# Nanobody replacements against a tetratricopeptide repeat protein

The target is a tetratricopeptide repeat protein from Verrucomicrobiota, possibly one domain of it. The site is mostly helical, with aromatic and aliphatic side chains among charged ones, and several acidic residues in loops.

Target sequence: MSRRHPLFPGTFVGSGPTVTAVTDFLASRLLILKCVDFKRQFRAACGYAELGMAAESIAELNAIEDEFQHRPEVLQLRLHHLMRKKQWSRALTISRRLCRAAPDASAGFLHAGFCLHQIGRTREAKELLLRGPTALLKEPIYYYNMGCYEVLLGNLKDARVHLQISFKMDSSFRDLAKRDPDLRPLHATL

Starting nanobody: QVQLVESGGGLVQPGGSLRLSCVASGFSSSGSIFYVMGWFRQAPGKEREGLSLIGLLFGGSTSYSDSVKGRFTISRDNAKNTVYLQMNSLKPEDTAVYYCVARVTFNFGTLEYWGQGTQVTVSS

Co-folded model of the target and the binder:
């Protein structure tokens, strides 16, 4: 009698598949099927979003199984829709979840800071970015946003320092800054 | 520094094919709400014409102008920070300078970057 069933992984040598081995195999197959469904649903949601079909994109996201709802890519697409609608308080909630789901990535922190700033909590926005991951330090947008927050907080010298860093990293931010209402106190010297 | 560097242009006979490449460096889409790359062209004495765009934040949805739909294909390789334009069934009217463009939209505005351009010439 075979000690190992060729179609079922299980205990080794001297026995056929055990109940535990069969259960593990079936659970593994169900997880694979759930991952295939998730990938298909997420791809559909992305397609709708890039076509400007926000309602259809959100419906696909909502149909995703709960265990995938915390995935950074799912949160980022939900955040995309909320930010485009300027729903800052709801976007802040999603961006904080993104920070927890991808704590070493810049995107969650940049979005959370911006949402805090938009709802009048600019000191918290600055503090959030200062506690953020080192990946932020490589982003010209980090220094630009810090500059905007420092202007509102009355720290014009610090704002200017941050903005110059962003401009050195990507000179396109200088042109953007000249049009940015947040930076009006500095426009004559930009 | 932000750079978009095109390559792959040249001289080709009508009905031929070329593949353009655009390598992007020096910028990040982190914190953006919209990020696309694409191709424009300008023939001598004509206005600049948009050809194709591809989304870079999510699934990579594509769009094409009617003048190139079915003949040109845009694609991306995010690992190489590169976007491609496969141009098939080339015609003399496709002769132009081809520009790579990137548009990164943040909550406070859109940044737009242009490559130097690469010449494509279609003639016998």
């Amino acid at each position: 009698m075979s000690r190992r069933h060729p179609l079922f992984p299980g205990t080794f040598v001297g026995s056929g598949p055990t109940v535990t081995a069969v259960t593990d195999f079936l659970a593994s197959r169900l997880l694979i099927l759930k991952c295939v469904d998730f990938k298909r649903q997420f791809r559909a949601a992305c397609g709708y979003a890039e076509l400007g079909m926000a309602a259809e994109s959100i419906a696909e996201l909502n149909a995703i199984e709960d265990e995938f709802q915390h995935r950074p890519e799912v949160l980022q697409l939900r955040l995309h829709h909320l930010m485009r609608k300027k729903q800052w308080s709801r976007a802040l909630t999603i961006s904080r979840r993104l920070c927890r789901a991808a704590p070493d990535a810049s995107a969650g922190f940049l979005h959370a800071g911006f949402c805090l700033h938009q709802i009048g909590r600019t000191r918290e926005a600055k503090e959030l970015l200062l506690r953020g991951p080192t990946a932020l330090l490589k982003e010209p947008i980090y220094y630009y946003n810090m500059g905007c927050y420092e202007v509102l907080l009355g720290n014009l010298k610090d704002a200017r320092v941050h903005l110059q860093i962003s401009f050195k990293m990507d000179s396109s931010f200088r042109d953007l800054a000249k049009r940015d209402p947040d930076l009006r106190p500095l426009h004559a010297t930009l | 520094q932000v750079q978009l560097v095109e390559s792959g242009g040249g001289l080709v006979q009508p009905g031929g094919s070329l593949r353009l490449s655009c390598v992007a460096s020096g910028f990040s889409s982190s914190g953006s709400i919209f990020y696309v790359m694409g191709w424009f062209r300008q023939a001598p004495g004509k206005e600049r014409e948009g050809l194709s765009l591809i989304g870079l934040l999510f699934g990579g949805s594509t769009s094409y102008s009617d003048s190139v739909k079915g003949r040109f294909t845009i694609s991306r390789d995010n690992a190489k920070n590169t976007v491609y334009l496969q141009m098939n069934s080339l015609k003399p009217e496709d002769t132009a300078v081809y520009y790579c463009v990137a548009r990164v939209t943040f909550n406070f505005g859109t940044l737009e970057y242009w490559g130097q351009g690469t010449q494509v010439t279609v003639s016998s």

Numbering is sequential along each chain and follows no antibody scheme. All structures here are models, and the effects on binding are predicted by scoring them, not measured. Replacements are always in the nanobody, and each design is built on and compared with the parent, the best design so far.

Design 1. S28A+G59A changes a CDR1 serine that hydrogen-bonds to target E139 and a CDR2 glycine that grazes target C46 and E50. Predicted binding is weaker. The variant cannot be placed reliably, but alanine lacks the hydroxyl for that bond, and an added methyl at 59 may fit poorly.

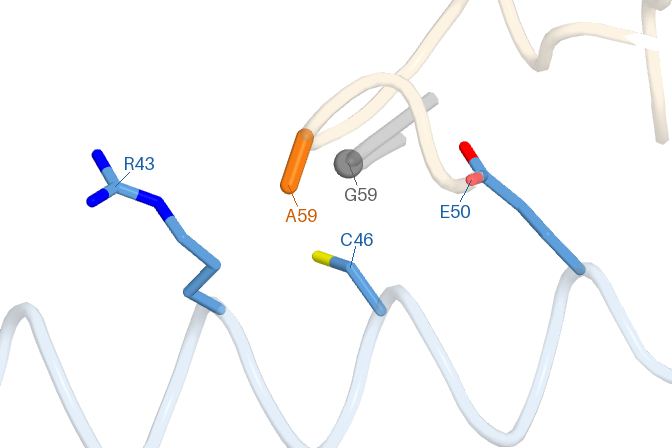
G59A beside target R43, C46 and E50, with the old side chain gray, the new one orange and target residues blue, as in all close-ups. These views use one predicted model apiece and draw its polar contacts as dashes; some don't hold up in repeat predictions, and the text doesn't count them.

Design 2. G26L+S28K replaces a glycine at the edge of target M169 and the same serine bonded to target E139. The design ranks far lower, and its pose is uncertain. Lysine complements the glutamate's charge, so perhaps a short hydrogen-bond donor matters more here, though leucine could equally be responsible.

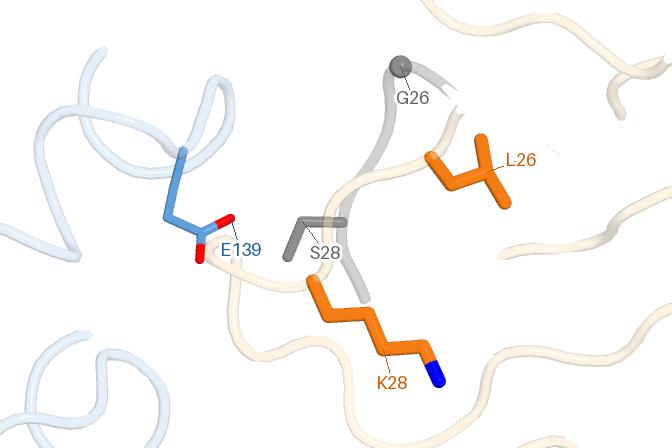
G26L+S28K near target E139, with the variant laid onto the parent's pose.

Design 3. In G31F+N107G, the CDR1 glycine lies lightly against target A107, L110 and H111, while the CDR3 asparagine rests on target W88 and F114. The pair is predicted to weaken binding. No dependable model emerges; a phenyl ring may need more room than position 31 offers.

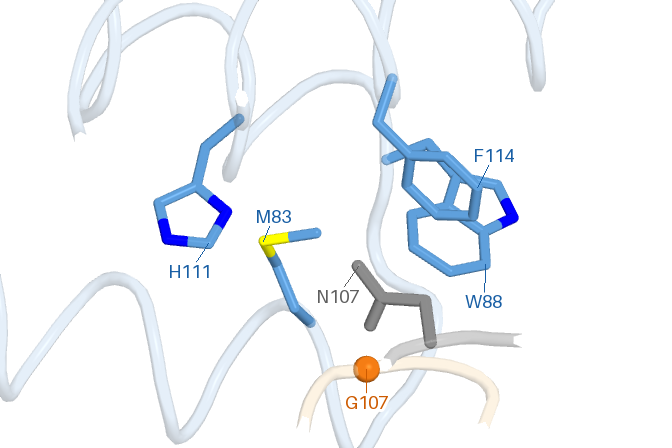
N107G among target M83, W88, H111 and F114.

Design 4. S32T+F58R alters a serine that brushes target H111 and a CDR2 phenylalanine seated against target C46, Q76, L77 and H80. It is far inferior by the score. The new contacts are unresolved, but putting a charge on that partly nonpolar patch is the likelier cost.

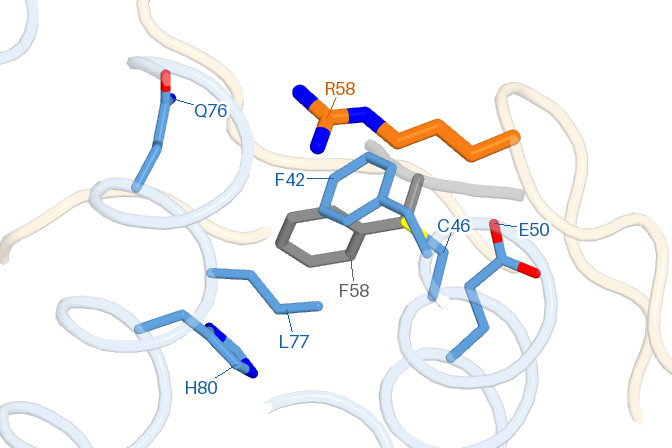
F58R with target F42, C46, E50, Q76, L77 and H80.

Design 5. S30L+G59R replaces the other serine bonded to target E139, along with the glycine beside target C46 and E50. Predicted binding is much weaker, with no settled pose. Leucine cannot keep the hydrogen bond, and arginine may crowd the CDR2 loop.

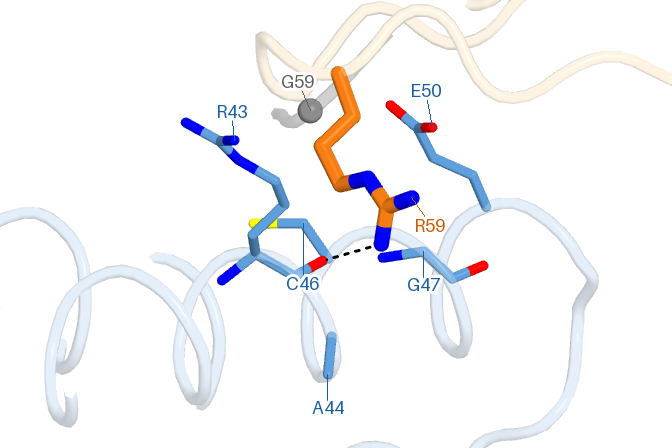
G59R near target R43, C46, G47 and E50.

Design 6. S32L+N107M puts larger, nonpolar side chains in place of the serine near target H111 and the asparagine on target W88 and F114. This ranks lower. Extra bulk may be unwelcome at either position, although the model is too uncertain to show a clash.

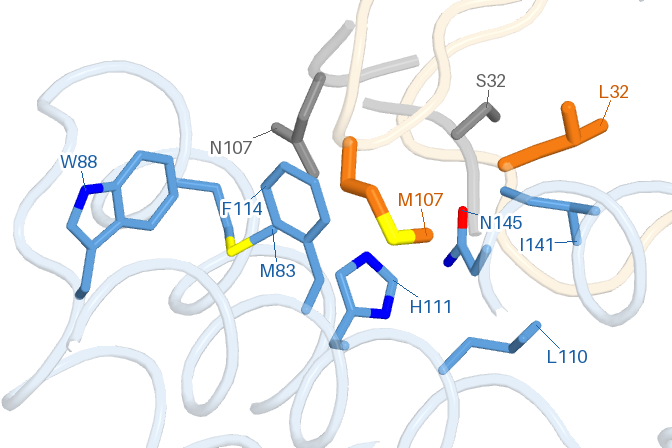
S32L+N107M with target M83, W88, H111 and F114.

Design 7. F27S+F106W changes two phenylalanines, the first skimming target D170 and the second lying against target I141 and F173. The combination is predicted to weaken binding. Its contacts cannot be read with confidence; tryptophan may fit less well, or F27 may help support CDR1.

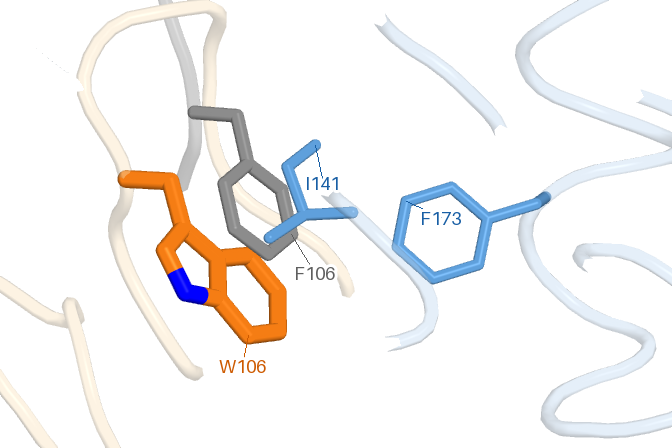
F106W beside target I141 and F173.

Design 8. S32T+N107G again changes the serine near target H111 and the asparagine against target W88 and F114. It ranks higher and becomes the parent. T32 and G107 make only light contact, but nanobody F108 leaves target I141 and L176 and gains F114 and H117. Glycine may let CDR3 resettle, though neither replacement is isolated. The result also suggests that G31F and F58R were the liabilities in designs 3 and 4.

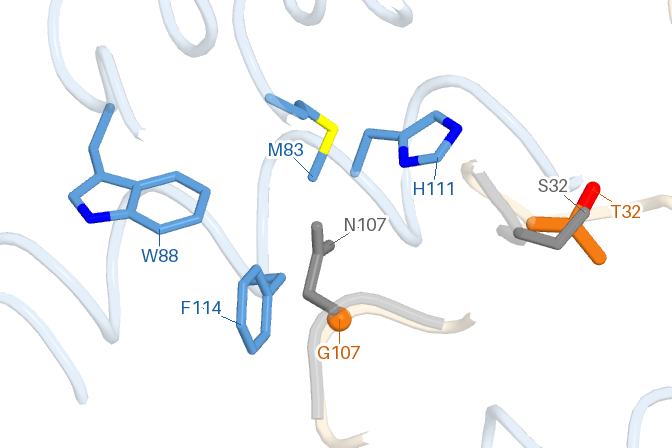
S32T+N107G with target M83, W88, H111 and F114.

Design 9. G59N+Y113R replaces the glycine near target C46 and E50, and a CDR3 tyrosine that hydrogen-bonds to target D170 and leans on S172. Predicted binding is far weaker. Arginine could in principle pair with the aspartate, but no reliable pose supports that. Losing the ring, or once more adding a side chain at 59, may be the cause.

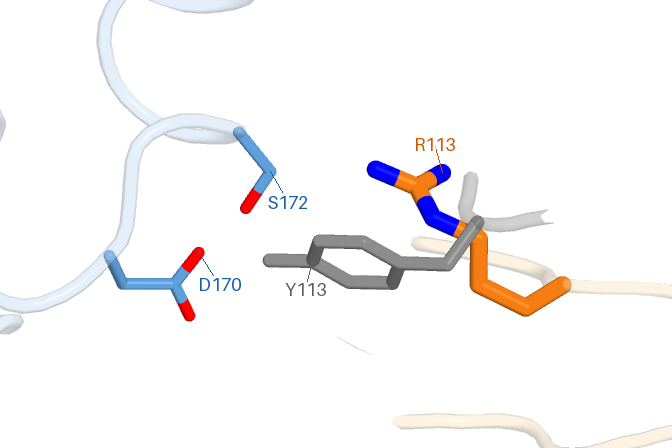
Y113R beside target D170 and S172.

Design 10. V36A+G55S+V104A trims two valines with no steady target contact and changes a glycine that grazes target E50. The design is much inferior by the score, and its placement is unclear. Contacts do not explain this; the valines may support the loops from within.

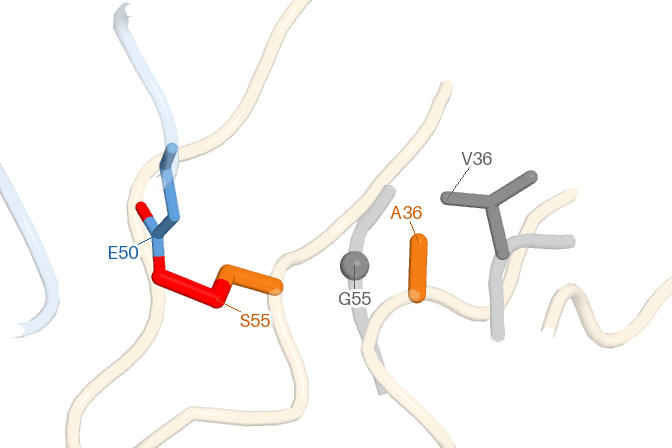
V36A+G55S with target E50.

Design 11. F106W+F108D changes the ring on target I141 and F173 and another spread across target F114, H117, Y144, N145, C148 and Y149. It ranks far lower, without a trustworthy pose. Aspartate presumably gives up broad packing with nothing here to compensate, and tryptophan is again a suspect.

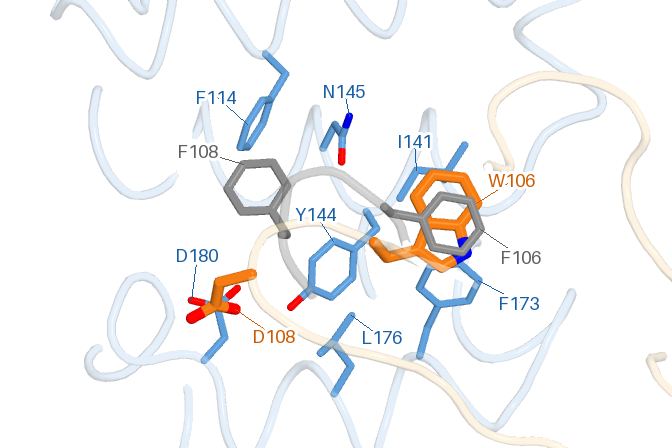
F106W+F108D laid onto the parent's pose, near target F114, I141, Y144 and F173.

Design 12. T32A+F108D+G109R replaces the threonine brushing target H111, the same broadly packed phenylalanine, and a glycine just reaching target L176. Predicted binding is far stronger, and this is the new parent. The pose shifts: R109 lies along target F114 and L176 and forms a salt bridge with D180, while D108 pairs with target K86 and contacts W88 and F114. The A32 backbone hydrogen-bonds to target Q76. Arginine's long stem and charged tip plausibly suit a nonpolar surface ending in acid. Since design 11 also carries F108D, its value seems to depend on the accompanying replacements.

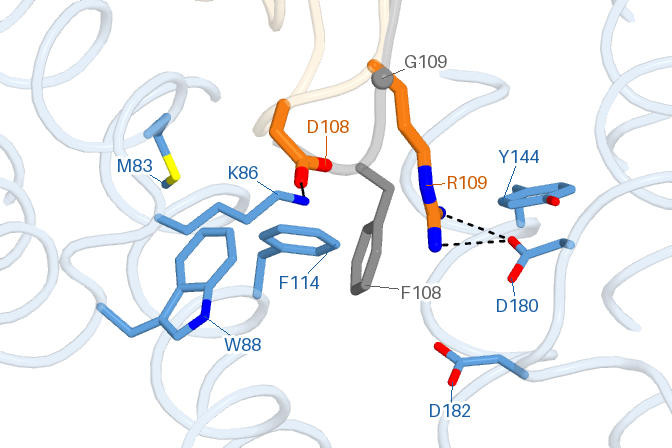
F108D+G109R near target K86, W88, F114 and D180, with the earlier nanobody laid onto the variant's pose.

Design 13. F106Y+G107S alters the ring against target I141 and a glycine whose backbone now bonds to target H111. The pair is inferior by the score. Y106 adds contact with target F173 and S107 meets target F114, but the H111 bond disappears and CDR1's backbone bonds rearrange. The added packing may not repay the loss of glycine's flexibility.

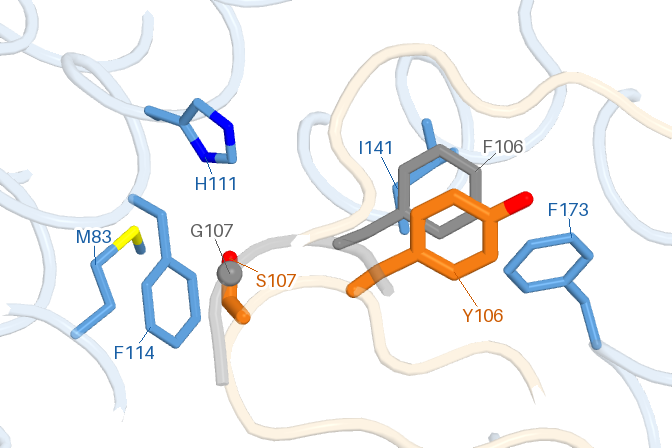
F106Y+G107S with target H111, F114, I141 and F173.

Design 14. F34D+G55D replaces a CDR1 ring lying on target A49, E50, L77 and H80, and a glycine whose backbone bonds to target E50. It is predicted to strengthen binding and is carried forward as the parent. D34 hydrogen-bonds to target H80 and forms a salt bridge with R84, while nanobody F58 regains contact with target L77. D55 sits close to the like charge of target E50, so D34 is the more plausible source of the gain, though neither is tested alone.

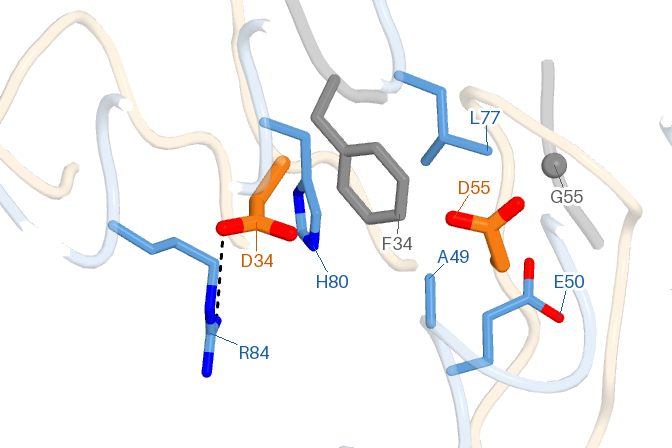
F34D+G55D among target A49, E50, L77, H80 and R84.

Design 15. A32N+D34Y changes the alanine near target H111 and the aspartate engaging target H80 and R84. The design ranks much lower. N32 remains a marginal contact, and Y34 only skims target R84. Losing both polar interactions probably explains the drop, and again suggests that a carboxylate suits position 34 better than a ring.

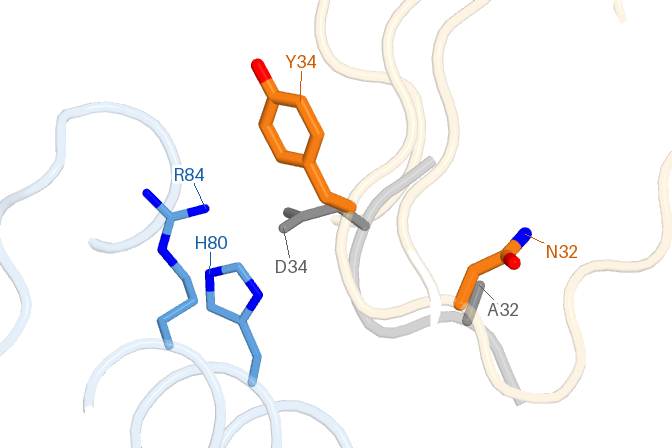
A32N+D34Y with target H80 and R84.

Design 16. S30R+D108K replaces a serine bonded to target E139 and the aspartate resting on target F114. Predicted binding is far weaker, even though R30 forms a salt bridge with target E139 and K108 hydrogen-bonds to target Q118. These contacts do not account for the result. Lysine may be unfavorable in the neighborhood of target K86, or arginine too long for position 30.

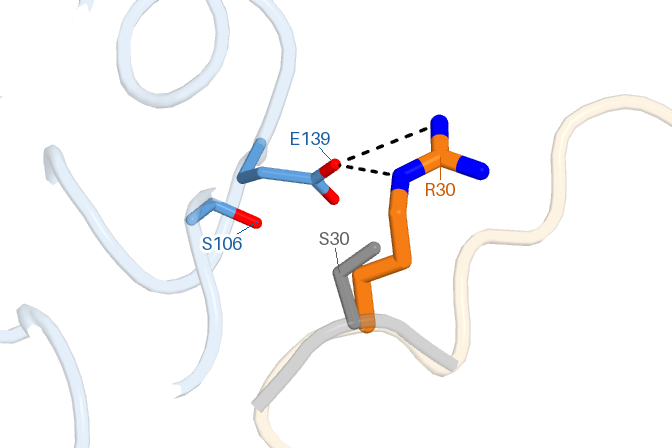
S30R beside target S106 and E139.

Design 17. G31N+F58D changes the glycine near target A107, L110 and H111, and the ring on target C46, Q76, L77 and H80. By the score it is far inferior. N31 hydrogen-bonds to target S106, E139 and the A107 backbone, while D58 engages target H80 and R84. These polar gains apparently fail to offset the lost aromatic packing and the loss of the bond from nanobody S28 to target E139.

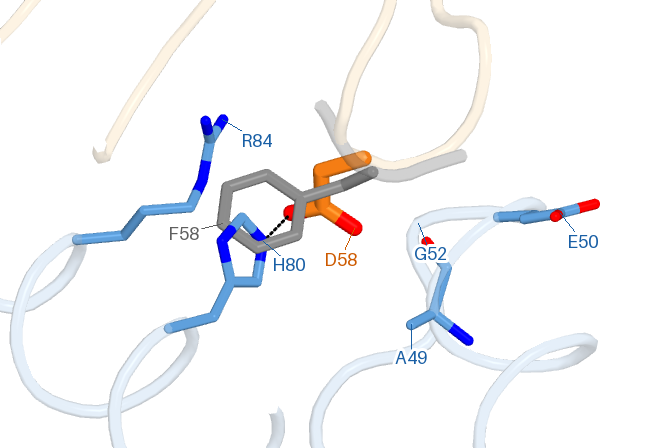
F58D near target A49, E50, H80 and R84, with the earlier nanobody laid onto the variant's pose.

The best overall is design 14, which differs from the start by S32A+F34D+G55D+N107G+F108D+G109R. It ranks far higher than the start, and its interface is modelled with confidence.

Final nanobody: QVQLVESGGGLVQPGGSLRLSCVASGFSSSGAIDYVMGWFRQAPGKEREGLSLIDLLFGGSTSYSDSVKGRFTISRDNAKNTVYLQMNSLKPEDTAVYYCVARVTFGDRTLEYWGQGTQVTVSS

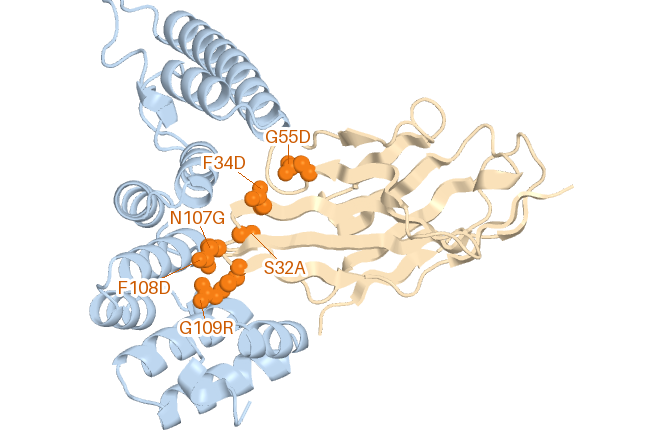
The whole final complex, with the target pale blue, the nanobody pale orange and side chains that differ from the start as orange spheres.

For this target, the predictions favor nonpolar anchors combined with well-placed charges. The anchors are nanobody F58 on the target patch around L77, F106 on target I141 and F173, and L111 on target F173 and L176. The favored charges are aspartate at 34, facing target H80 and R84, and arginine at 109, which in the final model crosses target Y144 and L176 to reach D180 and D182. Serines at 28 and 30 hydrogen-bond to target E139, tyrosine at 113 to target D170, and Q1 to the target backbone around K168. D55 and D108 belong to the best combination but have no demonstrated benefit of their own.

The predictions also favor small residues at 31, 32 and 107, and glycine at 59. They disfavor designs that put a charge at 58, enlarge F106, or trade the hydrogen-bonding hydroxyls for long basic side chains, even opposite an acid. Because every design changes several residues together, these preferences for single positions remain inferences.